# Redesigning a minibinder against a bacterial glyoxalase-family protein

The target was a bacterial glyoxalase/bleomycin resistance/extradiol dioxygenase family protein.

Target sequence: MQLNAYLTFNGSCEAAFTFYHSVLGGELAPFSRFGESPVAVGEEDKNRVMHVTLTFENNVLMGSDSMPGQPLTVGDNISLSLNIPQIMDMEKVFQRMAEGGTVTMPLQDTFWGARFGMLRDRFGVNWMFNCDLN

Starting binder sequence: GEEEEEERELREFLIQARQFMAELEQASHKKRKKLLRKAKKYFKKNKLKKKQRKAMKKLLRRLIKIYEDAGDDELAEIAKEILEIVEEQDN

Predicted structure:
Amino acid sequence: MQLNAYLTFNGSCEAAFTFYHSVLGGELAPFSRFGESPVAVGEEDKNRVMHVTLTFENNVLMGSDSMPGQPLTVGDNISLSLNIPQIMDMEKVFQRMAEGGTVTMPLQDTFWGARFGMLRDRFGVNWMFNCDLN
Amino acid sequence: GEEEEEERELREFLIQARQFMAELEQASHKKRKKLLRKAKKYFKKNKLKKKQRKAMKKLLRRLIKIYEDAGDDELAEIAKEILEIVEEQDN
Repeated sequence: MQLNAYLTFNGSCEAAFTFYHSVLGGELAPFSRFGESPVAVGEEDKNRVMHVTLTFENNVLMGSDSMPGQPLTVGDNISLSLNIPQIMDMEKVFQRMAEGGTVTMPLQDTFWGARFGMLRDRFGVNWMFNCDLN
Repeated sequence: GEEEEEERELREFLIQARQFMAELEQASHKKRKKLLRKAKKYFKKNKLKKKQRKAMKKLLRRLIKIYEDAGDDELAEIAKEILEIVEEQDN
């Protein structure tokens, strides 16, 4: 049994996954778009992302834009957590992910000898970051 | 203001406490010992505010029970040592 995160955006999926690829690295699969699908769509929806996958370091993120004509509500109740083993890498990723977003808990040393922080990125995705300090 | 800052500090401490429980749950026995010893060292050096101290004592009593119920006297003892340090901060 395997779990994968699937992220939905309101037109920003391509920008989001291009950004995540630039920050996290890995392999960004070609975007599948609604104009290439059996779903009939208008001109404004043809380039919306029907599916994309980003793979990095044995992780899989999947995403799409919402179906044409379907409203999307962005909540704050789900977070993605990254454990990053090298402190300099974690601080760089945190800084990059925070660009255009909101830091909800600044990176800080914890009482058990880790560095931890939280943010909401510019696409409305919530992230948590943890790095053990040796 | 000052009251908003104290509320934010408490909330962030409670988030740390939650994350600590998650880290302990996912860790090997060796890493659990390491994490608990790091927390012990931290609380020897850093005095908690009253509400933070109350929350941490409650967490530590729960950990002690978890480890005792599991028969893990070594982890339970480290948690008891931390609880004693935090309780001494009440003075």

All structures and binding effects here are computed estimates that only experiments could confirm.

## Round 1: K to T at position 38, M to F at position 56

In silico, these two changes left affinity about the same, and the starting design remained the current lead. On the binder, T38 kept K38's contact with target W112 but lost its hydrogen bond to the target's L133 backbone, while F56 met target F111 as methionine had. A like-charge pairing between binder E23 and target D132 also disappeared, so losses and gains may have cancelled.

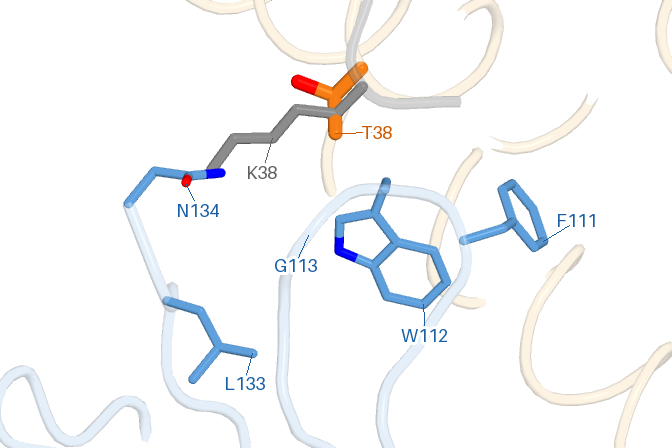
K to T at position 38, with the old side chain gray, the new one orange, and target residues including W112 and L133 blue. Only one of the repeated predictions is pictured each time, with dashes for its possible hydrogen bonds; the text counts only contacts that most of the models share.

## Round 2: Q to H at position 16, M to L at position 56

What this pair did was reduce predicted binding, and it was dropped. Binder Q16 had hydrogen-bonded to target Q108 and the target's F111 backbone. Histidine kept the same neighbours but made neither bond, and binder E12 lost its own bond to Q108. The binder's L56 also fell out of steady contact with F111, so either change could have been responsible.

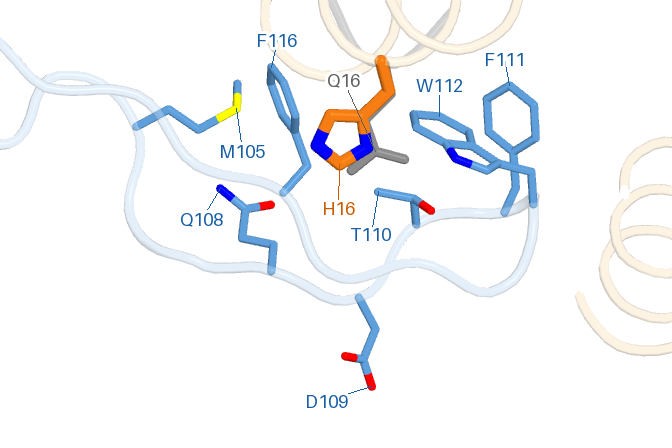
Q to H at position 16, beside target Q108, T110, F111 and W112.

## Round 3: Q to P at position 16

The proline variant was assessed here, and its predicted binding was far weaker than the current lead's. No reliable bound arrangement emerged, and the change was discarded. Proline cannot reproduce the side-chain hydrogen bonds of binder Q16 and, lacking a backbone NH, probably also distorted the first helix.

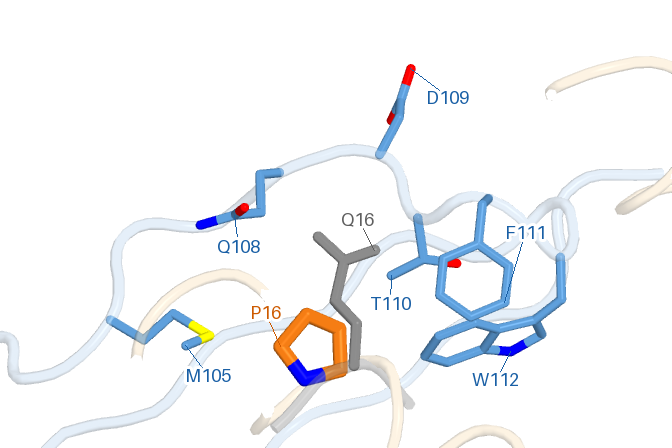
Q to P at position 16, with target Q108, T110, F111 and W112.

## Round 4: F to N at position 20, K to A at position 31

When these changes were introduced into the current lead, computed binding declined sharply, and neither was kept. Binder F20 had rested against target F111 and W112, and binder K31 had formed a salt bridge with target D132. The variant could not be placed with confidence. Losing either the aromatic surface or the charge pair might explain this.

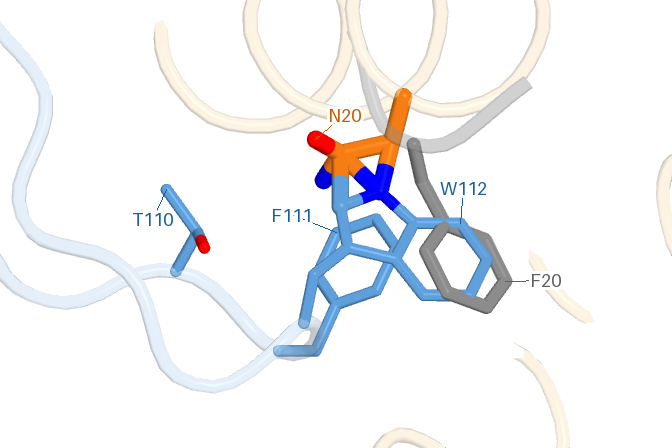
F to N at position 20, near target T110, F111 and W112.

## Round 5: A to I at position 17

Once isoleucine was in place, binding was expected to increase, and this variant became the current lead. Binder A17 had only grazed target F111, whereas I17 settled against it. The larger hydrophobic side chain probably filled spare room beside the ring.

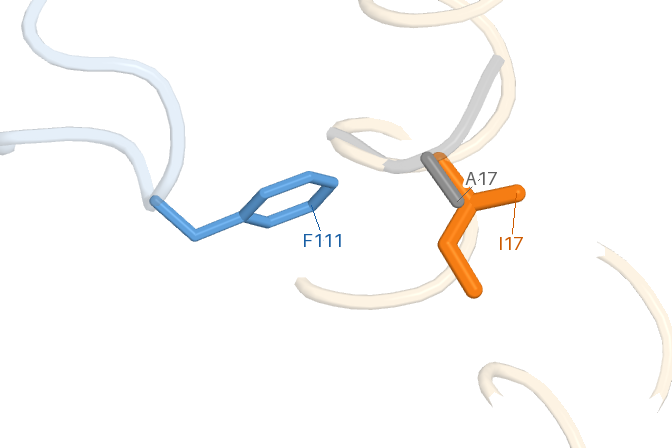
A to I at position 17, next to target F111.

## Round 6: E to D at position 12, Y to L at position 42

The predicted effect of this pair, judged against the current lead, was a large reduction in binding, so it was set aside. Binder D12 still touched target M105 and hydrogen-bonded to target Q108. Binder L42 kept tyrosine's contact with target F111 and added target W112, which binder E23 ceased to touch. These contacts did not explain so large a loss.

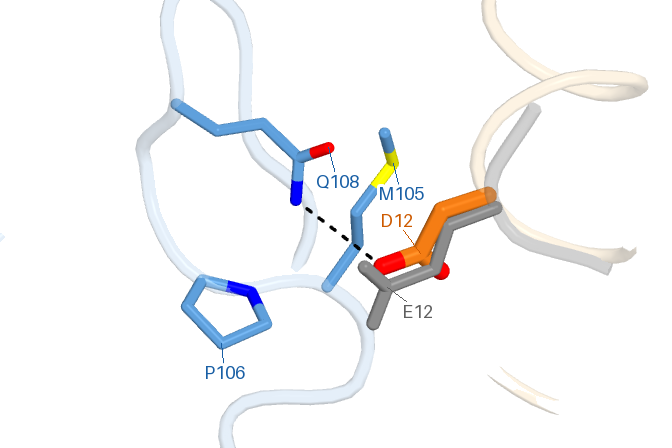
E to D at position 12, with target M105, P106 and Q108.

## Round 7: M to W at position 56

In silico, tryptophan here lowered affinity, and methionine stayed. Both side chains reached target F111 from the binder's third helix, so the contacts offered no clear cause. The bulky indole may have fitted poorly among the binder residues already surrounding that ring.

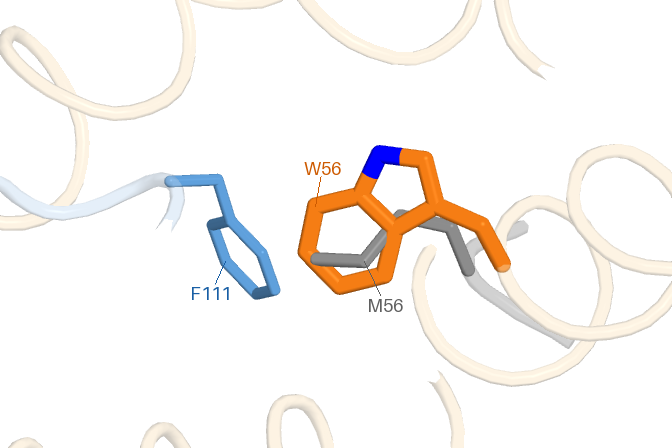
M to W at position 56, beside target F111.

## Round 8: I to V at position 15, F to Q at position 20

What these changes did was greatly reduce modelled binding, and both were rejected. No dependable complex was obtained. Valine shortened binder I15, which had lain against target M105, F116 and M118, while glutamine removed the ring facing target F111 and W112. The resemblance to round 4 pointed toward position 20 without isolating it.

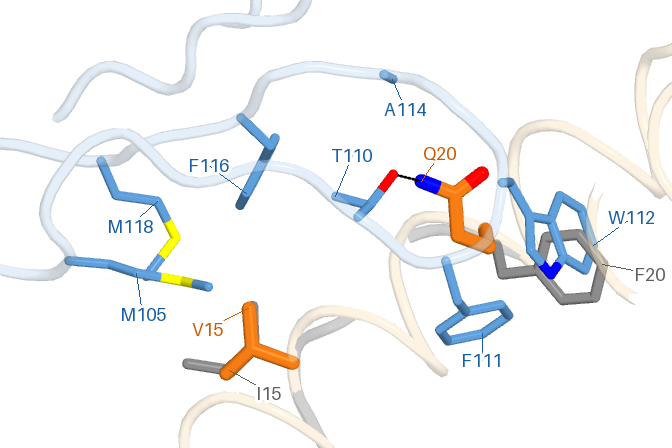
I to V at position 15 and F to Q at position 20, with target M105, F111, W112, F116 and M118.

## Round 9: I to W at position 17, K to M at position 38

This double variant was assessed next, and its predicted binding was weaker than that of the current lead, which stood. Binder W17 still met target F111, but binder M56 no longer did, suggesting crowding. Binder K38 had hydrogen-bonded to the target's N134 backbone in the current lead; methionine touched target W112 and N134 without that bond. Binder E23 also lost contact with W112.

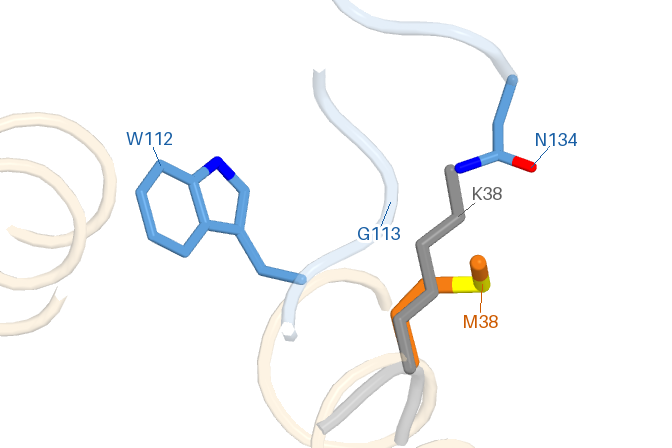
K to M at position 38, near target W112, G113 and N134.

## Round 10: E to Q at position 23

When glutamine was introduced here, computed binding held about steady, and the change was not adopted. Binder Q23 leaned on target W112 just as E23 had. Removing the negative charge apparently mattered little in this background.

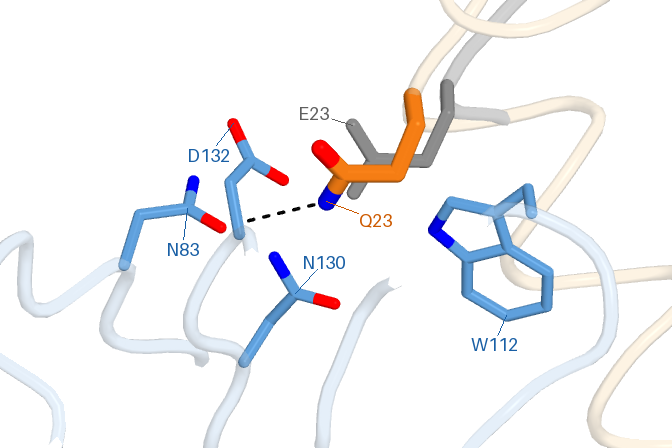
E to Q at position 23, among target N83, W112, N130 and D132.

## Round 11: E to A at position 12

Once alanine was substituted, binding was expected to fall far below the current lead's, so glutamate was retained. Binder E12 had lain along target M105 and hydrogen-bonded to target Q108. Alanine lost the bond and scarcely reached M105, and binder I15 lost contact with target F116. This single change suggested that glutamate's reach and polar tip helped anchor the first helix.

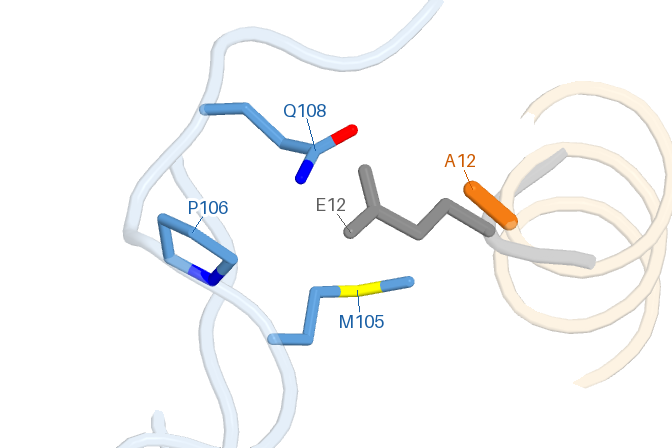
E to A at position 12, with target M105, P106 and Q108.

## Round 12: L to M at position 35, L to A at position 59

The predicted effect of these changes on binding was an improvement, and both entered the current lead. Binder M35 contacted target W112 as leucine had, while binder E23 slipped away from that ring. Binder position 59 had no stable target contact before or after. Flexible methionine may have fitted the indole better, or alanine may have let the helices settle differently; the contacts did not decide between these.

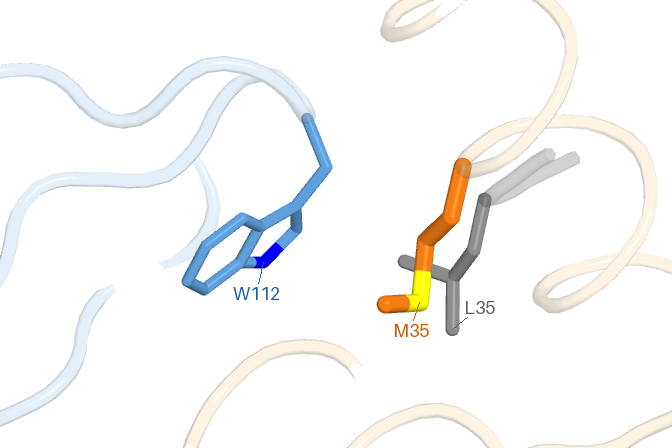
L to M at position 35, beside target W112.

## Round 13: F to L at position 13, F to D at position 20

In silico, this pair lowered affinity severely and was discarded. The variant had no trustworthy placement on the target. Both binder phenylalanines had touched target F111, with F20 also meeting target W112. Burying a charged aspartate against those rings would probably be costly, although losing the ring at position 13 may have contributed.

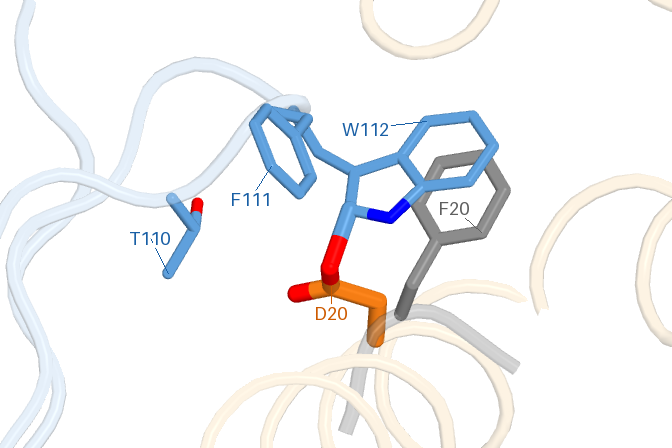
F to D at position 20, near target T110, F111 and W112.

## Round 14: I to E at position 15, E to Q at position 23

What this pair did was boost predicted binding, and the variant became the current lead. Binder E15 preserved isoleucine's contacts with target M105 and M118, presumably through its methylene groups. Binder E23 had only brushed target N83 and N130, whereas Q23 rested on target W112 and hydrogen-bonded to both W112 and N130. Since the same glutamine had been neutral in round 10, any benefit from it seemed to depend on E15 or the round 12 changes.

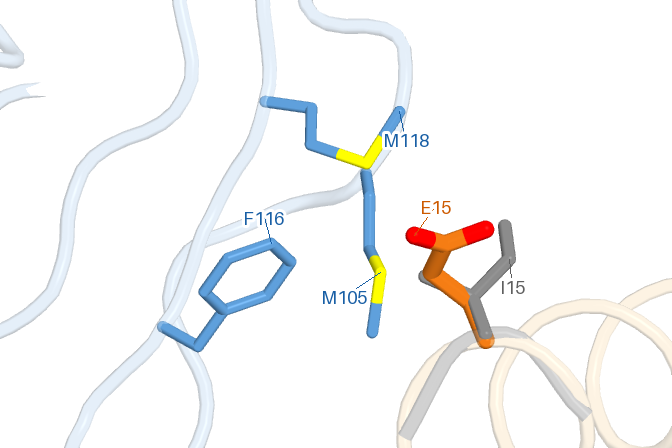
I to E at position 15, with target M105, F116 and M118.

## Round 15: E to Q at position 2, E to A at position 15

It was this double variant that was assessed here, and its modelled binding was weaker than the current lead's, so neither change was kept. Binder position 2 made no lasting target contact either way. Binder A15 retained target M105 but lost M118, and binder Q23 lost its hold on target W112 and N130. Position 15 was the likelier cause, perhaps because a long side chain there helped seat the helix.

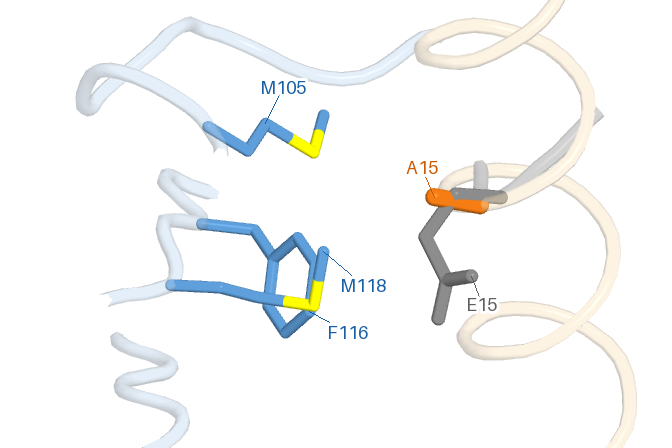
E to A at position 15, beside target M105, F116 and M118.

## Round 16: E to D at position 15, A to S at position 39

When these changes were introduced, predicted binding declined steeply, and the current lead stood. Binder D15 kept the charge but hardly reached target M105 and M118. Binder A39 had sat against target F111, their backbones joined by a hydrogen bond; serine lost that bond and only skimmed target F111 and W112. Shorter reach at one site and an added hydroxyl in a tight space at the other were both plausible causes.

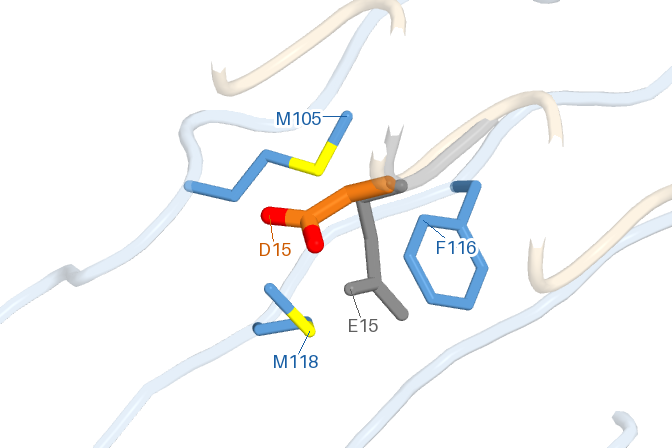
E to D at position 15, near target M105, F116 and M118.

## Round 17: F to H at position 20

Once histidine took this position, binding was expected to decrease relative to the current lead, and phenylalanine stayed. Binder H20 still contacted target F111 and W112. The loss was milder than in the paired variants carrying asparagine, glutamine or aspartate here, suggesting that a flat ring preserved some of the fit while polarity counted against it.

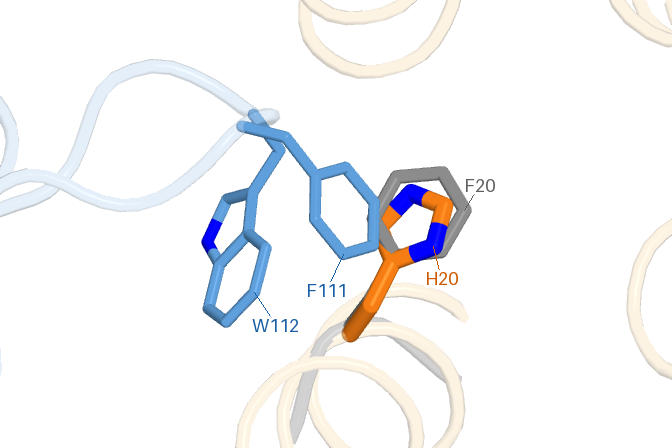
F to H at position 20, with target F111 and W112.

## The final design

The round 14 variant was the best overall, with far stronger predicted binding than the start and a confidently modelled interface. It carried I to E at position 15, A to I at position 17, E to Q at position 23, L to M at position 35 and L to A at position 59.

Final binder sequence: GEEEEEERELREFLEQIRQFMAQLEQASHKKRKKMLRKAKKYFKKNKLKKKQRKAMKKALRRLIKIYEDAGDDELAEIAKEILEIVEEQDN

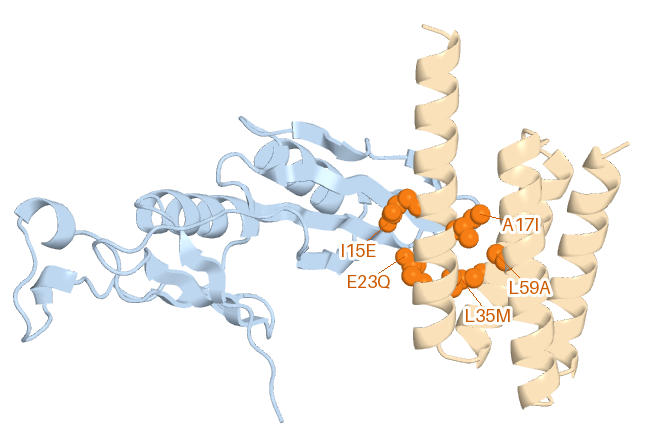
The whole final complex, with the target pale blue, the binder pale orange and side chains that differ from the start as orange spheres.

## What this target wants from a binder

The predictions favored a close-fitting hydrophobic pocket around target F111 and W112. Binder F13, I17, A39, Y42, F43 and M56 surrounded F111, binder M35 and K38 lined W112, and binder F20 bridged the two. Phenylalanine did best at position 20, and isoleucine beat alanine at position 17. Alanine at 39 and methionine at 35, the latter together with alanine at 59, were supported only by paired changes.

Around that pocket, the predictions favored side chains with reach and polar ends. Binder E12 and Q16 hydrogen-bonded to target Q108, with Q16 also holding the target's F111 backbone. Binder E15 spanned target M105 and M118 and was favored in combination with Q23, which bonded to target W112 and N130. Binder K31 supplied a positive charge opposite target D132, though it was never changed alone.

The predictions argued against polar residues at binder position 20, proline at 16, alanine at 12 and tryptophan at 56. Shorter side chains at 15, histidine at 16, tryptophan at 17, serine at 39, and aspartate at 12 with leucine at 42 also appeared in variants with weaker computed binding, but none was tested alone.